Biochemist: The target is a bacterial tRNA (guanine-N(1)-)-methyltransferase.

Its sequence is: MRVDIISAFPDMFKAVANESIIKIAREKKFLDLEIHNLRDFTTDKHRSIDDTPYGGGPGMLLKAEPFFLAVEELASKKSFVVLLTPQGELLNQKKVQNLSKKEHFIMLCGHYEGVDERVRSLADAEISIGDYVLTGGELPAMVLLDSITRKQNGVLGSQESLLEESFEKSLLEYPQYTKPAEFRGMKVPDVLLSGNHQKIASWRAKQAVKRTSEKRPDLLKENK

The starting nanobody, numbered sequentially along its chain, is: QVQLVESGGGVVQPGRSLRLSCAASGFSVRFAYMGWYRQAPGKQRELVASIDGPDGKTYYADSVKGRFTISRDNSKNTMYLQMNSLKPEDTAVYYCAKRRVYPGGRFDLVWGQGTQVTVSS

This is the structural model for those sequences.
Amino acid sequence: MRVDIISAFPDMFKAVANESIIKIAREKKFLDLEIHNLRDFTTDKHRSIDDTPYGGGPGMLLKAEPFFLAVEELASKKSFVVLLTPQGELLNQKKVQNLSKKEHFIMLCGHYEGVDERVRSLADAEISIGDYVLTGGELPAMVLLDSITRKQNGVLGSQESLLEESFEKSLLEYPQYTKPAEFRGMKVPDVLLSGNHQKIASWRAKQAVKRTSEKRPDLLKENK
Amino acid sequence: QVQLVESGGGVVQPGRSLRLSCAASGFSVRFAYMGWYRQAPGKQRELVASIDGPDGKTYYADSVKGRFTISRDNSKNTMYLQMNSLKPEDTAVYYCAKRRVYPGGRFDLVWGQGTQVTVSS
Repeated sequence: MRVDIISAFPDMFKAVANESIIKIAREKKFLDLEIHNLRDFTTDKHRSIDDTPYGGGPGMLLKAEPFFLAVEELASKKSFVVLLTPQGELLNQKKVQNLSKKEHFIMLCGHYEGVDERVRSLADAEISIGDYVLTGGELPAMVLLDSITRKQNGVLGSQESLLEESFEKSLLEYPQYTKPAEFRGMKVPDVLLSGNHQKIASWRAKQAVKRTSEKRPDLLKENK
Repeated sequence: QVQLVESGGGVVQPGRSLRLSCAASGFSVRFAYMGWYRQAPGKQRELVASIDGPDGKTYYADSVKGRFTISRDNSKNTMYLQMNSLKPEDTAVYYCAKRRVYPGGRFDLVWGQGTQVTVSS
């Protein structure tokens, strides 16, 4: 999978690009990642990427032209262009599953008060990670990058995660325990110590539904 | 690697039509600035028509306006030039070109090999 990220602050990606799952995916060549400085796609002598909004208002907007030139240079026939914006559709595990099948992403990161509205014409999708305001699209881009990279074959030791499986079923994960069997008077449920896989699976299914009904009843409504 | 392959040239009588194709690889025609240029014998290469960006904004030289139509098919990654009402003065080698962008706002053009169009009675 190829990923090109366009950002006014490319250095924000240094840690995520070089650690943990992203590092492993890059070393194993399952991910080809490049972070591009938006200022490299300017046409003026001062390399200006932002200006004040027409009609007035606070702060600065990122200009359209640097994004258009970046996409012009980086896009191929297989490219899928994503704008990270709180105005986009909320990311969830189902969307991650579908997006992870794309061969090439171009991720557009806004900053300041956002981007010029014409930037949306470049996007095949607009994605939000939640109903809150961030300083820019860089953190959302890291969330999207991490989530789709985990779906690449060979990146994880197992192709399925218990958390991913739970969210695909619109359920929260059942309780999990590791050693020791008792900690500060808190015991691992006896069913998990029994070695009876059928009883364990039944208990886990009941616990997942119980936890979901208590903490995220909205997930149960989506199944209706 | 960017590649541009023109086709559809030939010899035709005045008033007839031709359709040129430019098959592109190594980039997306959807987002690119692309154009058709032509060079007649003893003349400089001139812009005939262009198409730009996702909006598909077009430009036509005055000499071809109303007779030529530039278009593209993003699914085939191909640009076209429909040439109607051809005149002897349209005789030239026709080139497909794509803008290449460099840091700091420098541009140049990547060219195809060209296709000959000859309009003669």

All structures and shifts in binding here come from computation, not measurement.

If we make R30N and R99N in the nanobody, do we lose affinity?

Structural biologist: Yes, predicted affinity falls sharply. R30, in the binder's CDR1 loop, forms a salt bridge with target D124, and R99, in CDR3, forms another with target E72. Asparagine is short and neutral, and with both replacements the nanobody has no reliable modelled position. Losing two charge pairs is the likely cause, though this design can't separate their contributions. The starting sequence remains our template.

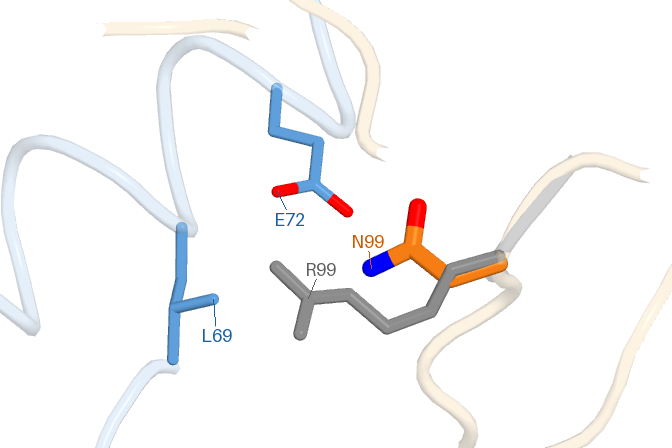
R99N is overlaid on the template's pose, with the old side chain gray, the new one orange, and target L69 and E72 blue. Each close-up shows one of several predicted models, with close polar atoms joined by dashes; the text counts only contacts that most of the models share.

Biochemist: Is the R30Q variant a weaker or stronger partner for the target?

Structural biologist: Weaker, the prediction suggests. Glutamine can form hydrogen bonds, but it lacks the charge that pairs arginine with target D124, and it finds no lasting contact. Binder F31 also loses touch with target V81. Binder D52 no longer sits near the similarly charged target E72, but any relief seems too small to compensate. We keep R30.

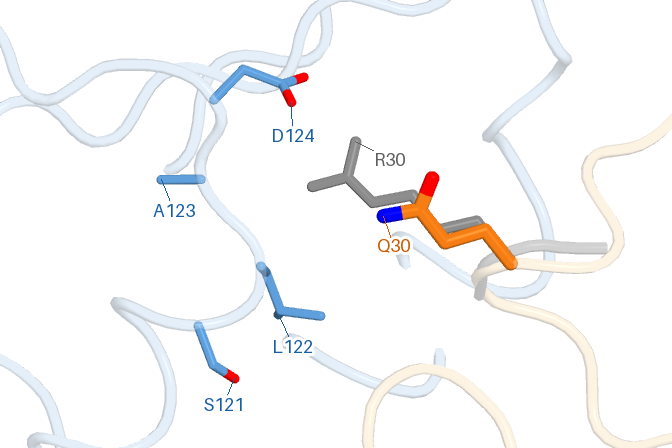
R30Q is shown beside target S121, L122, A123 and D124.

Biochemist: Would dropping F31Y from the panel mean missing a better binder?

Structural biologist: Yes, keep it; it is predicted to bind better. In CDR1, F31 rests against a hydrophobic patch made of target V71, A75, V81 and L122. Tyrosine preserves all those contacts, and its hydroxyl adds a hydrogen bond to the backbone of L122. The gain probably comes from adding a polar anchor without disturbing the ring's fit. F31Y enters the template.

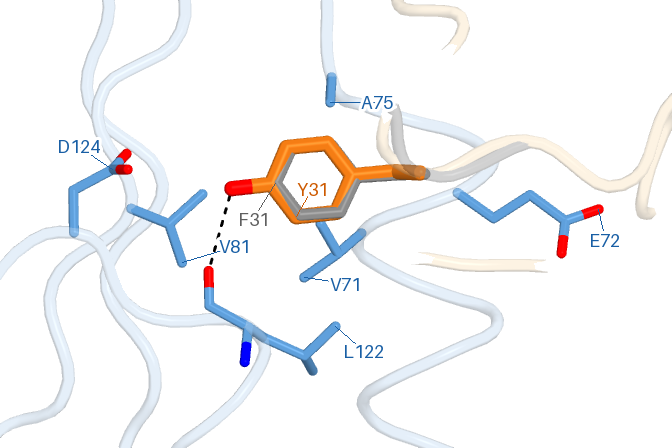
F31Y is shown among target V71, A75, V81 and L122.

Biochemist: Does R30N on its own sacrifice binding strength?

Structural biologist: Yes, a great deal of predicted strength is sacrificed. Asparagine can't make the salt bridge to target D124, and no convincing bound arrangement emerges, even with binder R99 and Y31 present. Both neutral amides fare worse than arginine here, which suggests that the position needs positive charge and perhaps reach too.

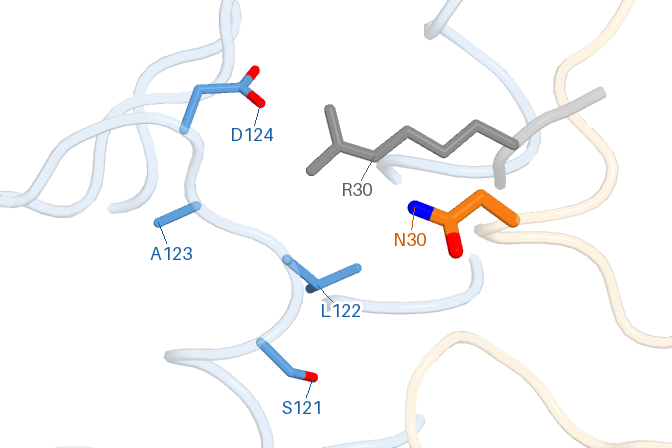
R30N appears with target residues S121 through D124.

Biochemist: How's binding affected by F27Y together with Y31R?

Structural biologist: Very negatively, in the prediction. Binder F27, in CDR1, only grazes target A75, S76 and K77, whereas Y31 covers the hydrophobic patch. The variant can't be placed with confidence, so its new contacts are unknown. I suspect the charged, flexible arginine is a poor substitute for a ring on that surface, but F27Y may share the blame.

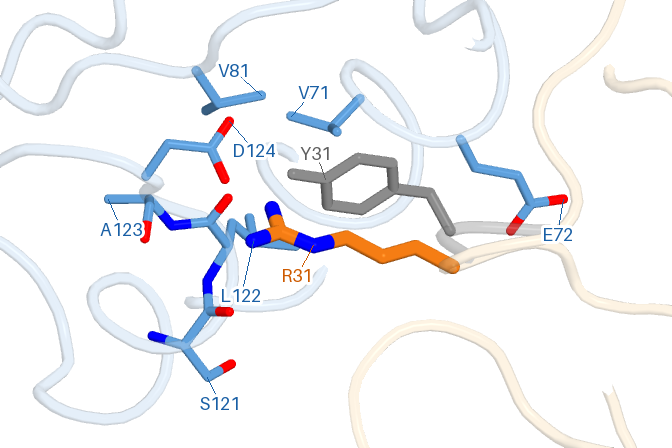
Y31R is overlaid on the template's pose near target V71, E72, V81 and L122.

Biochemist: How does Y31M look for binding?

Structural biologist: Poor; modelled binding deteriorates. Methionine still lies against target V71, A75 and L122, but it misses V81 and has no hydroxyl for the backbone of L122. Binder P54 also loses its contact with that leucine. Hydrophobic character alone seems insufficient, so Y31 stays.

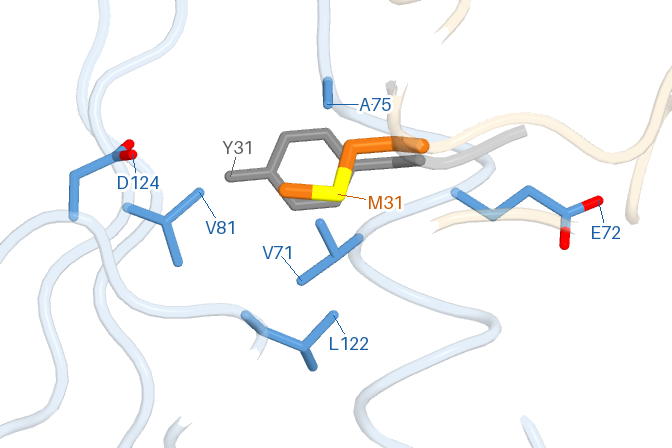
Y31M is shown with target V71, A75, V81 and L122.

Biochemist: If we make R30K and Y33H, do we lose affinity?

Structural biologist: Yes, computed affinity falls, although the contacts don't explain why. Lysine retains the salt bridge to target D124, and histidine at CDR1 position 33 only brushes target E72, as tyrosine does. Arginine's broad guanidinium group may pair better with aspartate, or Y33 may help shape the binder's loops. Either change could be responsible, and neither is kept.

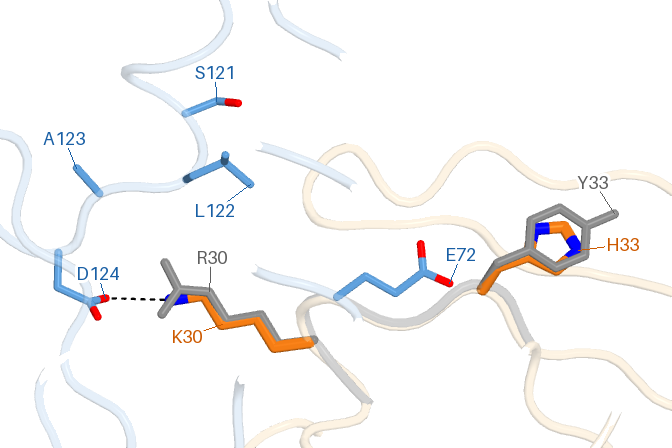
R30K and Y33H appear with target E72 and S121 through D124.

Biochemist: Is the variant with D55G and P103R a weaker or stronger partner?

Structural biologist: Stronger, it appears from the prediction. In CDR3, P103 simply rests against target D40. Arginine keeps that contact and adds salt bridges to target D40 and E34, plus a hydrogen bond to target H36. Binder V101 also gains contact with target E72.

A long, positive side chain suits this acidic area, so P103R is the more obvious explanation. Position 55, in CDR2, has no persistent contact before or after, but removing a negative charge could also help against an acidic surface. Both changes join the template.

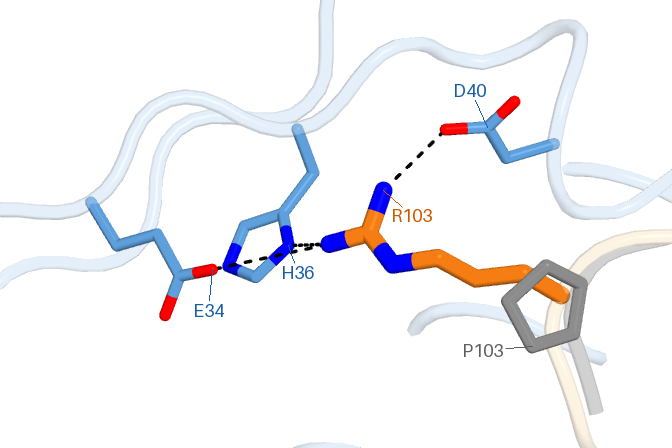
P103R is shown beside target E34, H36 and D40.

Biochemist: Would dropping the design with S28R and G104P mean missing a better binder?

Structural biologist: No, drop it; predicted binding declines steeply. Both original residues form hydrogen bonds from their own backbone to the target's: S28 in CDR1 to A75, and G104 in CDR3 to D40. S28 also nestles against target A75 and S76. The variant has no dependable binding pose. Arginine may crowd that close approach, while proline restricts the backbone and lacks an amide hydrogen to donate. Either could do the damage.

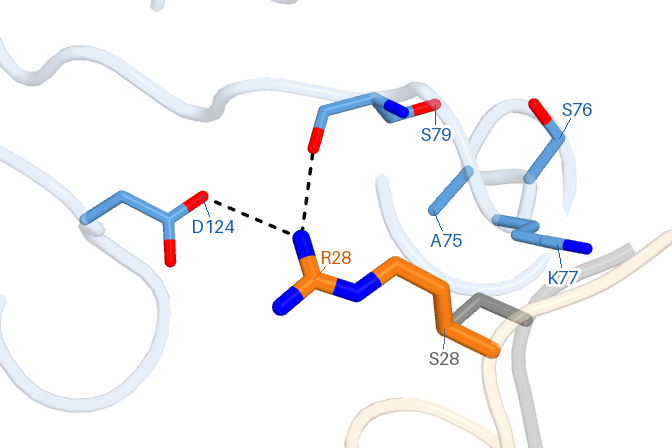
S28R appears with target A75, S76, K77, S79 and D124.

Biochemist: Does S28G sacrifice binding strength?

Structural biologist: Yes, the expected loss is large. Glycine keeps the backbone hydrogen bond to target A75 but gives up serine's packing against A75 and S76. The effects spread: binder Y31 loses both its packing and its hydrogen bond with target L122, and binder V101 parts from target E72.

Y31 instead bonds to target D124, and binder R103 gains a salt bridge with target E73, but these apparently don't compensate. My inference is that serine helps seat CDR1, whereas flexible glycine lets it shift. We keep S28.

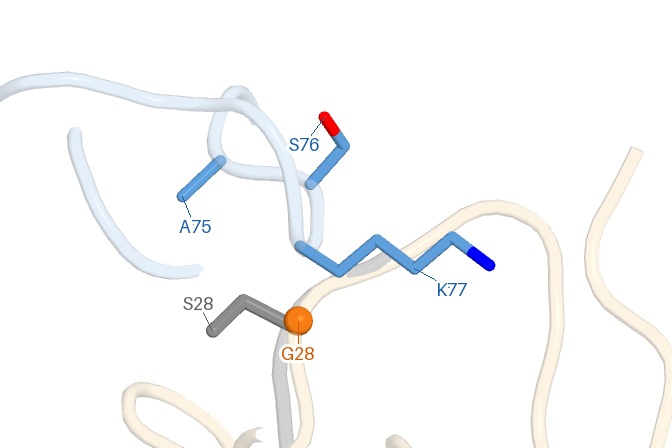
S28G is shown next to target A75, S76 and K77.

Biochemist: How's binding affected by F27W with S28N?

Structural biologist: It isn't, really, as far as the prediction goes. Tryptophan, like phenylalanine, only skims target A75, S76 and K77. Asparagine preserves the packing against A75 and S76, and trades the backbone bond with A75 for a hydrogen bond to the backbone of S76.

Elsewhere, binder R30 gains a hydrogen bond to the backbone of target S121, and binder D52 is no longer close to target E72. Position 28 seems to tolerate another compact polar residue, at least alongside W27, but the template stays as it is.

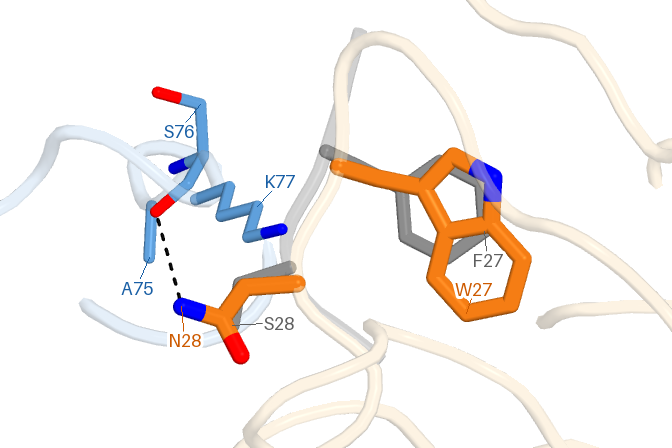
S28N and F27W appear beside target A75, S76 and K77.

Biochemist: How do P54V and D108A look for binding?

Structural biologist: Promising: modelled binding improves. In CDR2, P54 touches target F68 and L122. Valine, branched and hydrophobic, keeps both contacts and adds target S121. Position 108, in CDR3, has no stable contact as either aspartate or alanine, yet binder R100 now lies against target E73 and forms a salt bridge with it. Removing D108 may free that arginine to face the target.

The like-charge pairing of binder D52 with target E72 also disappears, though so does the bridge from binder R103 to target E34. We can't divide the credit, and both changes enter the template.

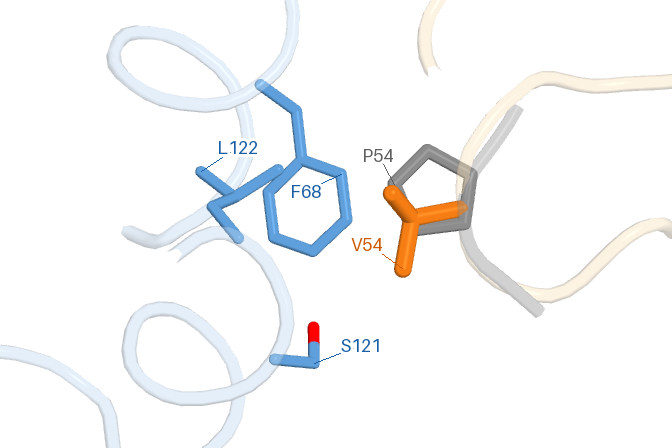
P54V is shown with target F68, S121 and L122.

Biochemist: If we make Y31H and F107W, do we lose affinity?

Structural biologist: Yes, predicted affinity drops a long way. In the template, Y31 covers the hydrophobic patch and bonds to the backbone of target L122, while F107 in CDR3 leans on target L69. The variant yields no trustworthy placement. Histidine may be too small and polar for the patch, and tryptophan too bulky beside L69, but neither change is tested alone.

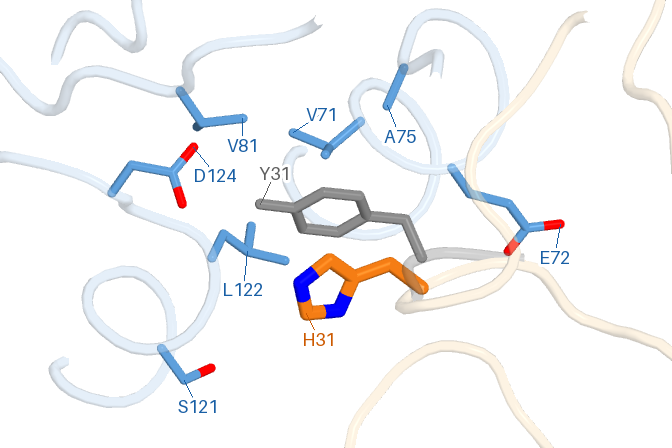
Y31H is overlaid on the template's pose among target V71, A75, V81 and L122.

Biochemist: Is the variant with V54F and G104R a weaker or stronger partner?

Structural biologist: Much weaker, by the prediction. Phenylalanine still meets target F68 and L122 but loses S121. Binder Y31 also loses its contact with target V81 and its bond to the backbone of L122, so the larger ring may be displacing it. R104 keeps the backbone bond to target D40 but brings a positive charge close to target R47. Crowding and repulsion are both plausible, and neither change is kept.

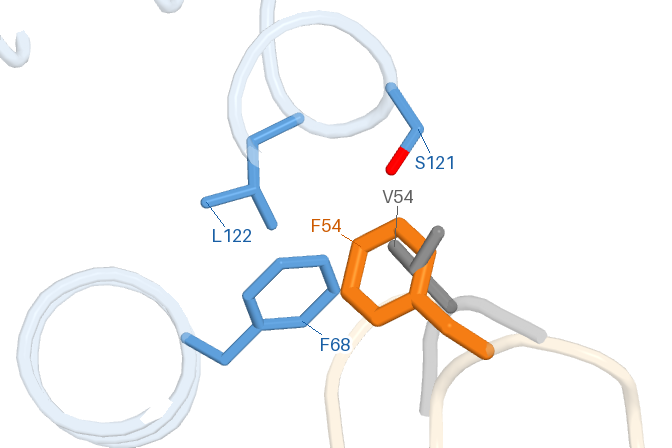
V54F appears beside target F68, S121 and L122.

Biochemist: Which design comes out best overall?

Structural biologist: The one carrying F31Y, P54V, D55G, P103R and D108A. It is predicted to bind far better than the start, with a confidently modelled interface.

Its sequence is: QVQLVESGGGVVQPGRSLRLSCAASGFSVRYAYMGWYRQAPGKQRELVASIDGVGGKTYYADSVKGRFTISRDNSKNTMYLQMNSLKPEDTAVYYCAKRRVYRGGRFALVWGQGTQVTVSS

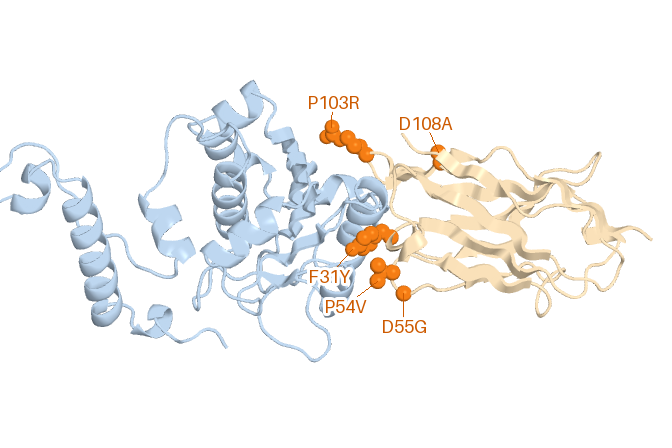
The final complex shows the target in pale blue and the binder in pale orange, with side chains that differ from the start as orange spheres.

Biochemist: So what does this target want from a binder?

Structural biologist: The predictions favor positive side chains facing its acidic residues: binder R30 with target D124, R99 with E72, K98 and R100 with E73, and R103 with D40. Its hydrophobic surface is best served by tyrosine at binder position 31, which both packs and hydrogen-bonds, and a modestly sized valine at 54, with V101 and F107 against target L69. Small residues at binder positions 28, 104 and 105 pair their backbones with the target's, and the favored design sheds the aspartates at 55 and 108.

The predictions argue against neutral amides at 30, replacing tyrosine at 31, and glycine at 28. More tentatively, since the changes come in pairs, they also discourage bulky residues at 28 or 54, and proline or arginine at 104.